# Tuning an antibody against a Brachyspira DUF91 protein

A phenylalanine sits on a loop of the target, a DUF91 domain-containing protein from Brachyspira, and both chains of our starting antibody Fv lean on its ring. Around it lie helices, strands and polar loops.

Target sequence: MFFKSCKLLNLFDNIKKITRQSSYKVDTHDGKHNNQNSNRLEEIMAIEIFNQKSLNILGEVIDYQTPLKNKLEDKAGKIDIISYDKDNKIVYLLELKREDSKETMLRCVLEFFTYSKTLDKDKFLEDFNLPKDTKIKASPLVFFNGSQYKEMVEGDNKFLKQLMDKLDIEPFYITKNSNNNFKYHIIYDCSK

Starting antibody: VH: EVQLVQSGAEVKKPGESLRISCKGSGYYFGGAYYTWVRQMPGKGLEWMGRISPKNSKINYSPSFQGHVTISADKSISTAYLQWSSLKASDTAMYYCARSVTLDPPIFEYWGQGTLVTVSS VL: DIQMTQSPSSLSASVGDRVTITCRASQSVDEFLNWYQQKPGKAPKLLIYAADQLYSGVPSRFSGSGSGTDFTLTISSLQPEDFATYYCQQGKNSLGITFGQGTKVEIK

Predicted starting complex, target first:
């Protein structure tokens, strides 16, 4: 188990950085459904969370579907949600999973870590007009009582925990309420 | 499978000390906090307090502050509830509960309970 | 100090009945209300979280509703295994968690 974790980490060291030349902050991200053909629930949720403005302890939601590559139509390189905790100077790169997602937490972690390795951090902070000493964290944002949550609480997670600790990845758990101004709420994990 | 196993039933006299335990087992990511809940005979549930084993932070209900001591041993995933001097009014069932969440706390996992009987 | 008051304190019902239990908070708890079932001699069991979210493994005949100060637990068609005591619990103030006094559901 530990040997597999170490081997996976070595593979990440070989990932090439992809330098985005255009601004990471896209002017057309105004909280409207500008992609008329999008049917992905995660993209719809990301827009809804952006319009909500805040994610409790994760701070203000400052962007959604943030591109990592130069071409806008390349959807395989986008960060679902960006939030900024002003008080602690932490910007969160959030990978959102829908309530019925069956994706493993390991896949979520590896996908997000790949994104964080391709990001030009200094350019990103400048493009969003954030302080240069802002800490950047990548975190899965998954539903309480969902498949990824249960994997973390009920499953054999020693290897996964070791990997997440090594990568400095902390999950956040979300609930939703269908009757309210705030549709999505973060349930804070106090393990930190 | 997550389990909370509490120490066995206790029969004590007023003035005696007691420590009961709640051991967590199974696999989970992150920490959790342990909550103690009292249920007096024929009565409802009362939140007593909680501890985060990771940072040893403890919070007591005002009704129980100074009357009990909550502690934990991080290395063995065990929380404790302790009295320095028991009273007959401490006769009750005591449950531990565990949550990964703090705001709001959702108690998914409960121990089987520890019956404490204090009689003269 | 958020007080939780359940109504009724007890009720008698038959298998197949629709059962409604209410919980009122002394001040707003938003959606941070959970429901538990407790059978005699057993630990409580989570049914509903965040006012209206069904916990996994809980039968769909259980449902929750409400926000703010007024909350309802509904059992759409009572089953023999549902005879138990039900508790609401607010989590708005994580340093001052409180339970309702309980509602005992008994066989008629």
């Amino acid at each position: 188990m530990f040997f597999k974790s170490c081997k996976l980490l070595n593979l990440f060291d070989n990932i090439k950085k992809i330098t985005r030349q255009s601004s990471y902050k896209v002017d057309t991200h105004d909280g409207k459904h500008n992609n008329q053909n999008s049917n992905r629930l995660e993209e719809i949720m990301a827009i809804e969370i952006f319009n909500q403005k805040s994610l409790n302890i994760l701070g203000e939601v400052i962007d959604y579907q943030t591109p990592l590559k130069n071409k806008l139509e390349d959807k395989a390189g986008k960060i679902d949600i960006i939030s900024y905790d002003k008080d602690n100077k932490i910007v969160y790169l959030l990978e959102l999973k829908r309530e019925d997602s069956k994706e493993t937490m390991l896949r979520c972690v590896l996908e997000f870590f790949t994104y964080s390795k391709t990001l030009d951090k200094d350019k990103f902070l400048e493009d969003f007009n954030l302080p240069k000493d802002t800490k950047i964290k990548a975190s899965p944002l998954v539903f309480f009582n969902g498949s990824q949550y249960k994997e973390m609480v009920e499953g054999d997670n020693k290897f996964l925990k070791q990997l997440m600790d090594k990568l400095d990845i902390e999950p956040f758990y979300i609930t939703k309420n269908s009757n309210n101004n705030f549709k999505y709420h973060i349930i804070y994990d106090c393990s930190k | 499978e997550v389990q909370l196993v509490q120490s066995g039933a206790e029969v004590k006299k007023p003035g005696e000390s007691l420590r009961i335990s709640c051991k967590g087992s199974g696999y989970y990511f992150g920490g959790a906090y342990y909550t103690w809940v009292r249920q007096m005979p024929g009565k409802g549930l009362e939140w007593m307090g909680r501890i985060s084993p990771k940072n040893s932070k403890i919070n007591y209900s005002p009704s129980f502050q100074g009357h009990v001591t909550i502690s934990a041993d991080k290395s063995i995933s065990t929380a404790y509830l302790q009295w320095s001097s028991l009273k007959a009014s401490d006769t009750a069932m005591y449950y531990c509960a565990r949550s990964v969440t703090l705001d709001p706390p959702i108690f998914e996992y409960w121990g089987q309970g520890t019956l404490v009987t204090v009689s003269s | 100090d958020i007080q939780m008051t359940q109504s009724p304190s007890s009720l008698s019902a038959s298998v197949g009945d629709r059962v409604t239990i209410t919980c009122r908070a002394s001040q707003s708890v938003d959606e941070f209300l959970n429901w538990y079932q407790q059978k005699p001699g057993k630990a409580p069991k989570l049914l509903i979280y965040a006012a209206d979210q069904l916990y996994s493994g809980v039968p769909s005949r259980f449902s929750g509703s409400g926000s703010g100060t007024d909350f309802t637990l509904t059992i759409s068609s009572l089953q023999p295994e549902d005879f138990a005591t039900y508790y609401c619990q607010q989590g708005k103030n994580s340093l001052g968690i409180t339970f309702g006094q309980g509602t005992k559901v008994e066989i008629k």

Every structure and every effect on binding described here comes from computation rather than experiment. Antibody residues carry VH or VL and are numbered sequentially along each chain; unprefixed residues belong to the target. Each step changes the parent, the best design so far.

## VH P104A

VH Pro104, in CDR-H3, grazes Ile187. Is binding diminished in the P104A variant? No, it is predicted to be undiminished, though no better, so the parent stays. Alanine grazes the same residue, suggesting that the proline ring adds little here.

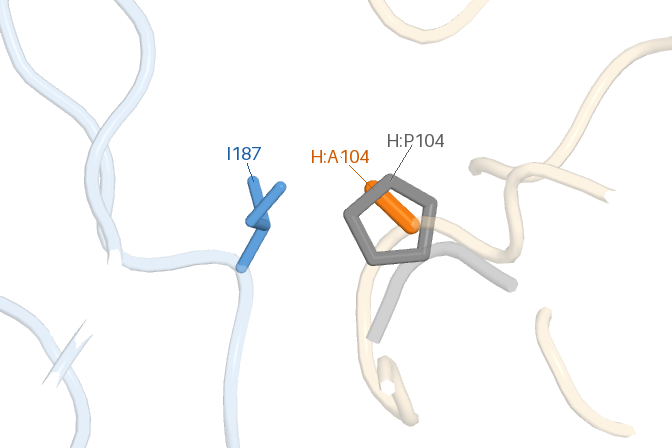
VH P104A beside Ile187, with the old side chain gray, the new one orange and target residues blue. The close-ups each come from a single predicted structure, whose polar contacts are dashed; the text counts only contacts that most of the models share.

## VL Y49F and Q53G

Framework residue VL Tyr49 rests against Phe144 and Asn145, while VL Gln53 in CDR-L2 hydrogen-bonds to the Lys176 backbone. True or false: these changes strengthen binding. False; predicted binding is essentially unchanged, and neither is kept. VL Phe49 meets Phe144 and Thr175, while the glycine makes no lasting contact. The glutamine's bond seems dispensable in this setting.

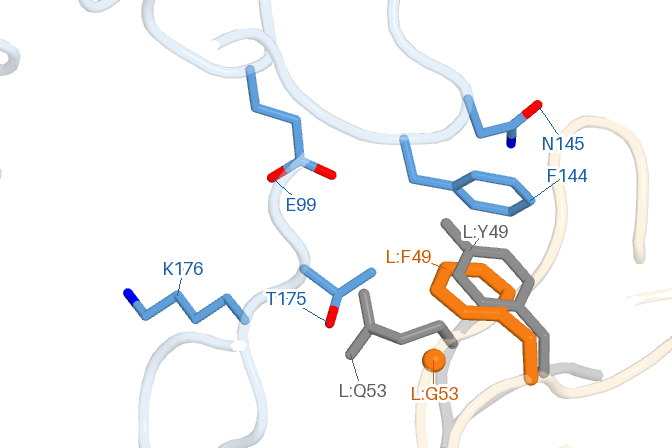
VL Y49F and Q53G near Phe144, Asn145, Thr175 and Lys176.

## VL Y49I

Now isoleucine replaces VL Tyr49 beside Phe144 and Asn145. Does this impair binding? Yes, modelled binding is severely impaired, and tyrosine stays. The antibody can no longer be placed reliably on the target. A branched side chain probably cannot stand in for a flat ring against Phe144.

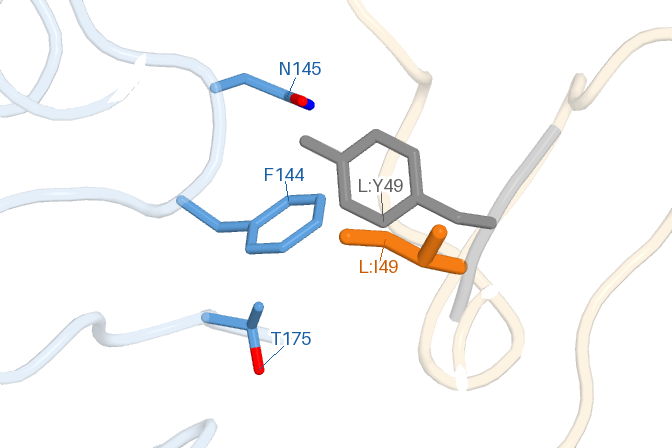
VL Y49I near Phe144, Asn145 and Thr175.

## VH G30N and E108R

VH Gly30 in CDR-H1 brushes Ser191. VH Glu108 in CDR-H3 lies against Phe144 and Tyr149, hydrogen-bonding to the latter. Can you tell whether these changes damage the interface? Yes, predicted binding suffers badly, and both are dropped. No dependable complex emerges. Trading a hydrogen-bond acceptor for a long, positive arginine is the likelier cause, though it is not tested alone.

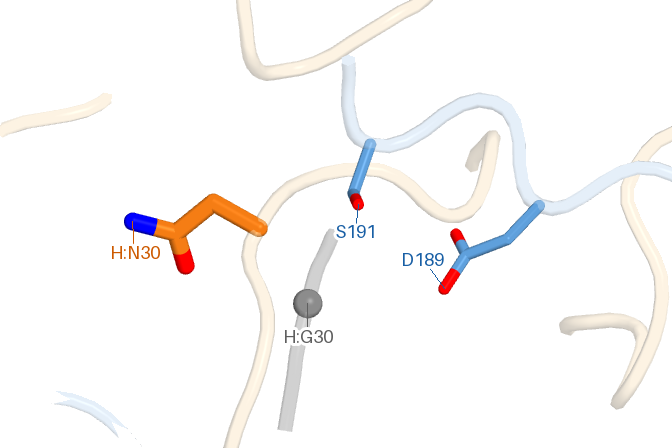
VH G30N near Asp189 and Ser191, overlaid on the parent's pose.

## VH Y28K

VH Tyr28 in CDR-H1 skims Met152 and Gly155. Is binding diminished with lysine here? Yes, computed binding is diminished, so the parent stands. Lysine finds no steady partner, although VL Ser56 gains a backbone hydrogen bond to Asn145. The ring may help support its loop, but the contacts explain little.

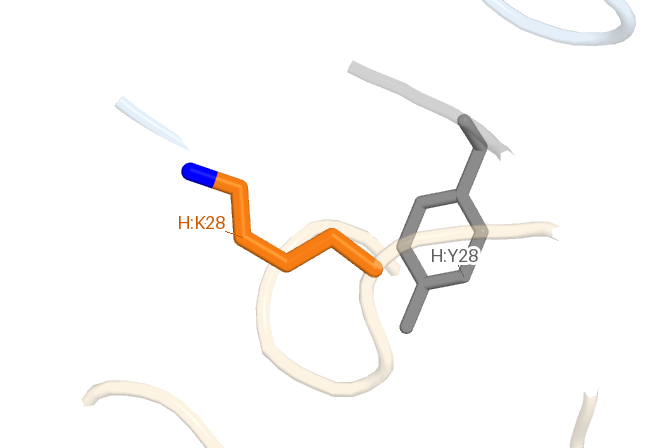
VH Y28K, with the parent overlaid on the new pose.

## VH G31Y and VL A50V

VH Gly31 in CDR-H1 just reaches Asp189 and Ser191, and VL Ala50 in CDR-L2 just reaches Asn177. True or false: enlarging both strengthens binding. True, predicted binding improves, and this becomes the parent.

VH Tyr31 settles against Lys161 and Ser191. VL Val50 meets Thr175 and forms a backbone hydrogen bond to Asn177, while VH Val100 pairs backbones with Cys190. Both larger side chains plausibly fill empty space, but their contributions cannot be separated.

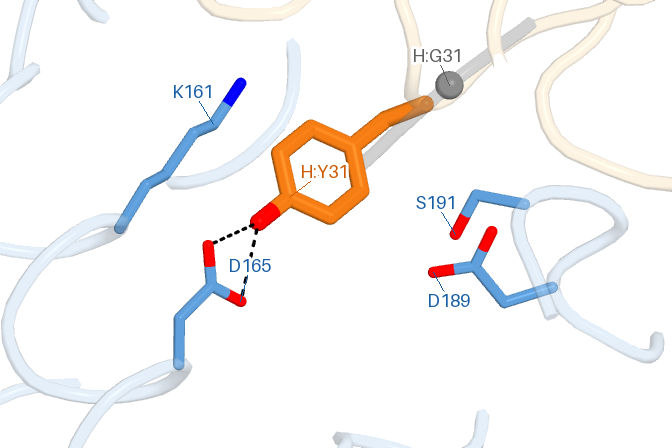
VH G31Y among Lys161, Asp165, Asp189 and Ser191.

## VL D52Y and S56D

In CDR-L2, VL Asp52 touches Asn177 and hydrogen-bonds to the Ser178 backbone, while VL Ser56 bonds to Asn145. Do these changes impair binding? Yes, modelled binding is impaired, and neither is kept. VL Asp56 gains a salt bridge with Lys150, and VL Tyr52 lies on Asn177 and Ser178. However, both original hydrogen bonds vanish, along with that of VL Val50, which probably outweighs the gain.

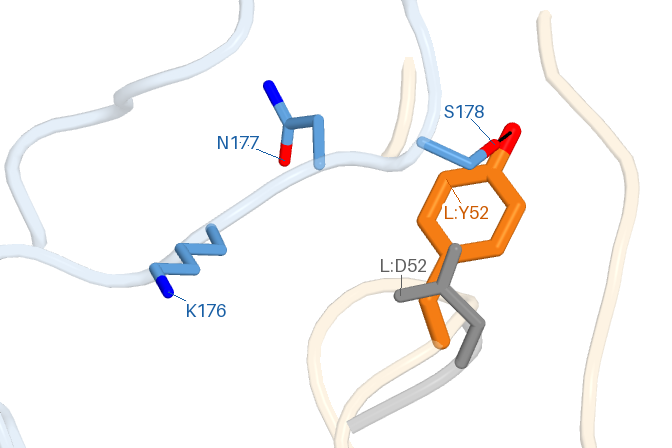
VL D52Y beside Lys176, Asn177 and Ser178.

## VH T101D and VL D52I

VH Thr101 in CDR-H3 nestles against Phe144 and Ile187, and VL Asp52 holds Asn177 and Ser178. Would you say this pair damages the interface? Yes, binding is expected to suffer greatly, so the parent remains. The variant has no trustworthy placement. Burying a charge among hydrophobic groups could be responsible, as could losing the VL hydrogen bond.

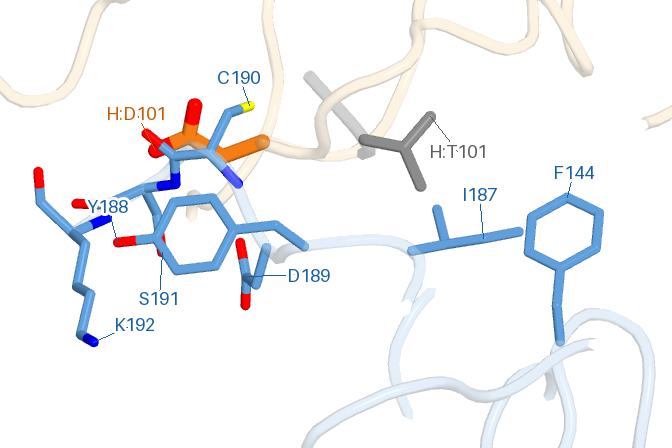
VH T101D near Phe144, Ile187 and Tyr188, overlaid on the parent's pose.

## VH G30Q and VL Y49F

VH Gly30 now has no stable contact, while VL Tyr49 still meets Phe144 and Asn145. Is binding diminished in this variant? Yes, predicted binding falls, and the pair is discarded. VL Phe49 keeps those neighbours and adds Thr175, and VH Gln30 brushes Cys190. Yet VH Tyr31 leaves Lys161 and Ser191, and VL Ser56 loses its bond to Asn145. Since Y49F is tolerated in an earlier step, the glutamine may be disturbing CDR-H1.

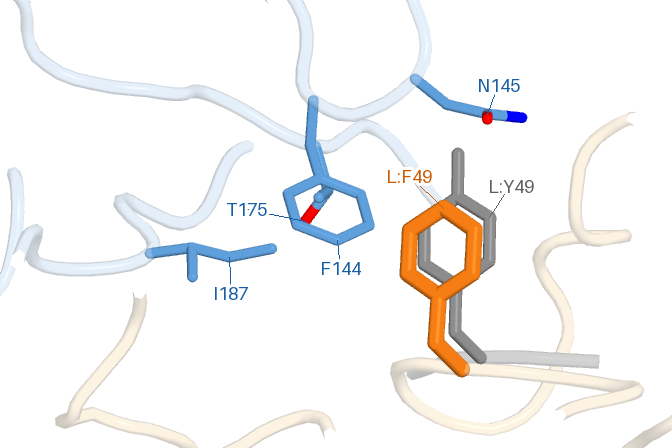
VL Y49F near Phe144, Asn145, Thr175 and Ile187.

## VL Y49R and Y55V

VL Tyr49 covers Phe144 and shares Asn145 with VL Tyr55 of CDR-L2. True or false: replacing both rings strengthens binding. False; computed binding gets much weaker, and both tyrosines stay. No convincing complex forms, perhaps because this target loop needs aromatic cover.

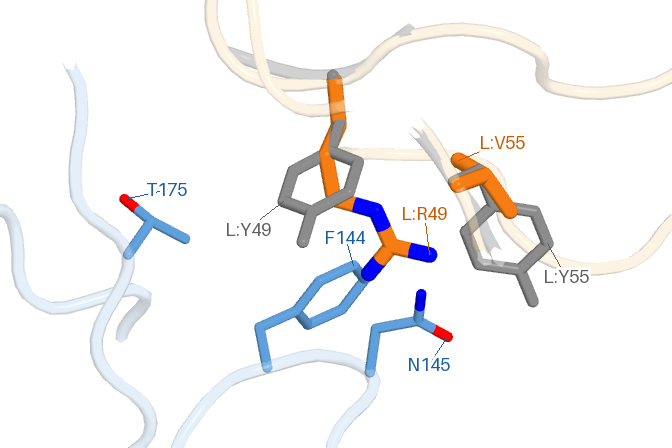
VL Y49R and Y55V near Phe144, Asn145 and Thr175, overlaid on the parent's pose.

## VH S52N

VH Ser52 in CDR-H2 makes no consistent contact with the target. Does S52N impair binding? No; predicted binding is left intact, without a gain to carry forward. Asparagine grazes Cys190, while VH Tyr31 leaves Ser191 and the backbone bonds of VH Val100 and VL Val50 disappear. The contacts do not explain why this costs so little.

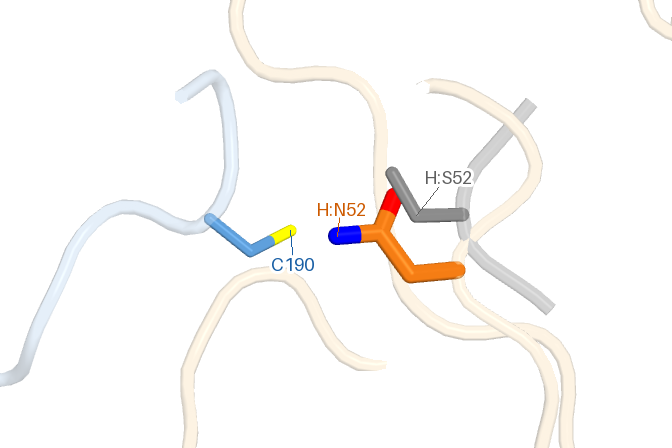
VH S52N beside Cys190.

## VH Y27F and Y31I

In CDR-H1, VH Tyr27 leans on Lys158, and VH Tyr31 on Lys161 and Ser191. Do you expect these changes to damage the interface? In the model, binding holds about level, and the parent is retained. VH Phe27 skims Val153 and Gly155, and VH Ile31 skims Lys161, Asp189 and Ser191. Closer packing of VH Pro104 against Ile187 may compensate for these looser contacts.

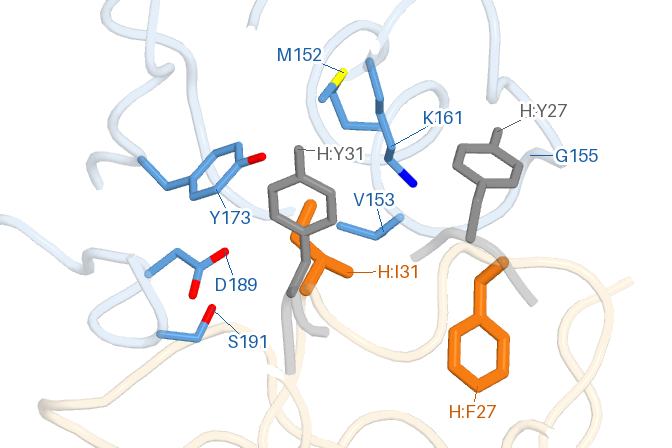
VH Y27F and Y31I near Val153, Gly155, Lys161, Asp189 and Ser191.

## VH A32F and D103N

VH Ala32 in CDR-H1 lightly touches Cys190, and VH Asp103 in CDR-H3 brushes Ile186, Ile187 and Tyr188. Is binding diminished in this variant? No; it is predicted to be enhanced, giving a new parent.

VH Phe32 presses on Val153, while VH Asn103 lies against Tyr188 and pairs backbones with it. VH Thr101, VH Pro104 and VL Glu31 gain packing along His185 to Tyr188, although contacts with Lys158 and Ser191 are lost. Added hydrophobic contact, a closer approach by the neutral asparagine, or both could account for the gain.

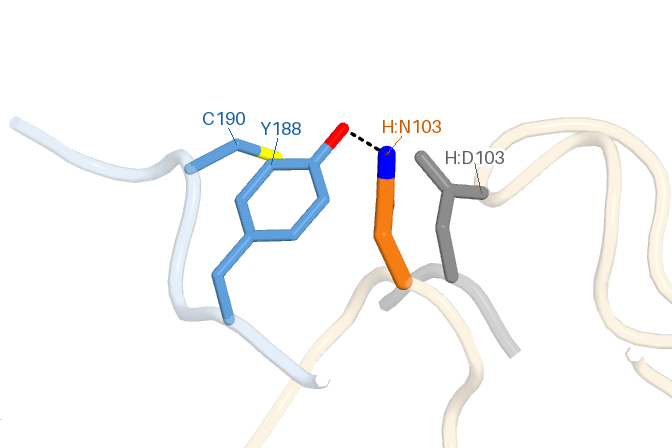
VH D103N beside Tyr188 and Cys190.

## VH Y31P and VL Y49L

VH Tyr31 now contacts Met152 and Lys161 and hydrogen-bonds to Tyr173, while VL Tyr49 sits on Phe144. True or false: these changes strengthen binding. False; modelled binding gets weaker, and neither is adopted. Proline retains only Lys161, and leucine still touches Phe144. Losing either ring, or constraining CDR-H1 with proline, might be the cost.

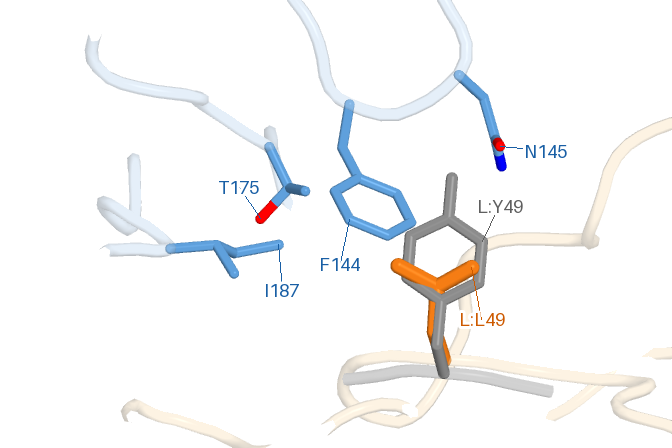
VL Y49L near Phe144, Asn145, Thr175 and Ile187.

## VH K54G and VL D52N

VH Lys54 in CDR-H2 forms a salt bridge with Asp165, and VL Asp52 touches Asn177 and hydrogen-bonds to Ser178. Does removing both charges impair binding? Yes, computed binding is impaired, so both stay. Glycine only grazes Ser191, and asparagine sits loosely by Asn177 to Asn179. CDR-H3 contacts also shift, with VH Asn103 losing its backbone bond to Tyr188. The lost polar links probably outweigh gains such as a bond from VH Tyr33 to Cys190.

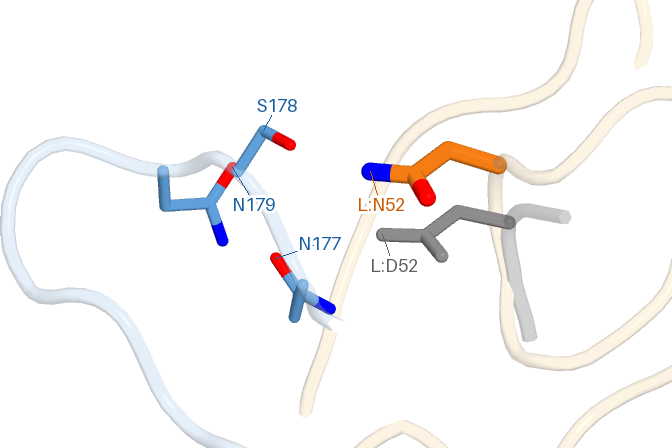
VL D52N beside Asn177, Ser178 and Asn179.

## VH T101A

VH Thr101 is now tucked against Tyr173, Ile187 and Tyr188. Would trimming it to alanine damage the interface? No, it is predicted to benefit binding, and the change is kept. Alanine retains Ile187 and Tyr188; VL Ser56 regains its bond to Asn145, while VL Val50 leaves Ile187. This snug, largely hydrophobic spot seems to prefer a small nonpolar group, consistent with the poor showing of the aspartate variant.

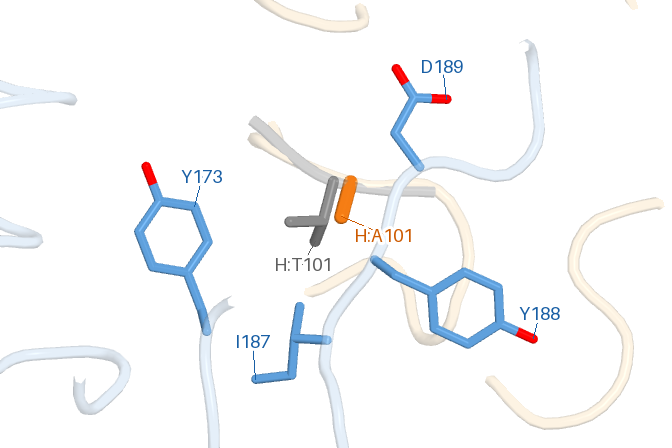
VH T101A among Tyr173, Ile187, Tyr188 and Asp189.

## VH V100F and VL G96L

VH Val100 in CDR-H3 rests on Tyr149 and Val153, while VL Gly96 in CDR-L3 has no regular target partner. Is binding diminished with larger residues here? No, predicted binding is about the same, and the parent stays. Phenylalanine adds Tyr173, leucine finds no partner, and VL Asp52 loses a hydrogen bond to Ser178. Gain and loss may cancel.

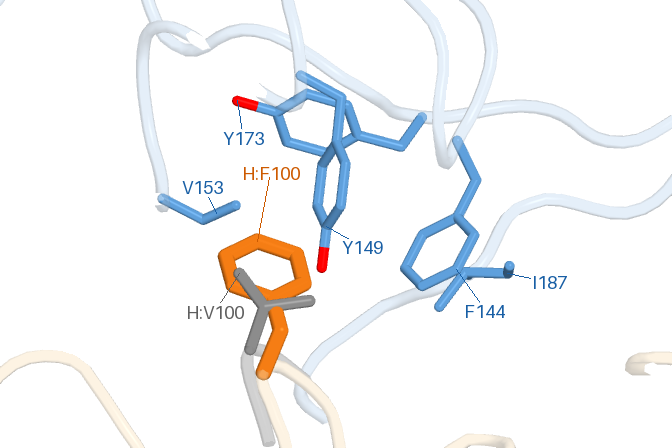
VH V100F among Phe144, Tyr149, Val153, Tyr173 and Ile187.

## The resulting design and what the target wants

The best design carries VH G31Y, A32F, T101A and D103N with VL A50V. It is predicted to bind far better than the starting antibody, through a confidently modelled interface.

Final antibody: VH: EVQLVQSGAEVKKPGESLRISCKGSGYYFGYFYYTWVRQMPGKGLEWMGRISPKNSKINYSPSFQGHVTISADKSISTAYLQWSSLKASDTAMYYCARSVALNPPIFEYWGQGTLVTVSS VL: DIQMTQSPSSLSASVGDRVTITCRASQSVDEFLNWYQQKPGKAPKLLIYVADQLYSGVPSRFSGSGSGTDFTLTISSLQPEDFATYYCQQGKNSLGITFGQGTKVEIK

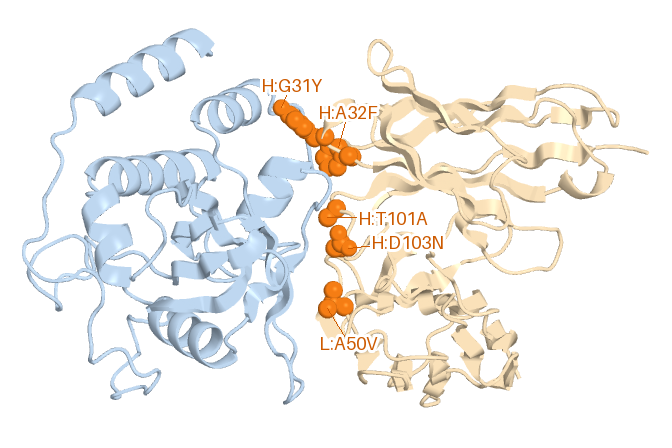
The whole final complex, with the target pale blue, the antibody pale orange and changed side chains as orange spheres.

The predictions favor a CDR-H3 lying close along Ile187 and Tyr188, with a small nonpolar residue at VH 101 and backbone hydrogen bonds from VH Leu102 and VH Asn103. Around Phe144, they favor an aromatic ring at VL 49, accompanied by VH Ile106 and by VH Glu108, which bonds to Tyr149.

On the evidence of paired changes only, they also favor bulk at VH 31 and VH 32 toward Lys161 and Val153, valine at VL 50, and a hydrogen-bonding aspartate at VL 52 facing Asn177 and Ser178.

They argue against nonaromatic residues at VL 49 and lysine at VH 28. Less directly, they argue against aspartate at VH 101, arginine at VH 108, and replacing VH Gly30 or VL Asp52.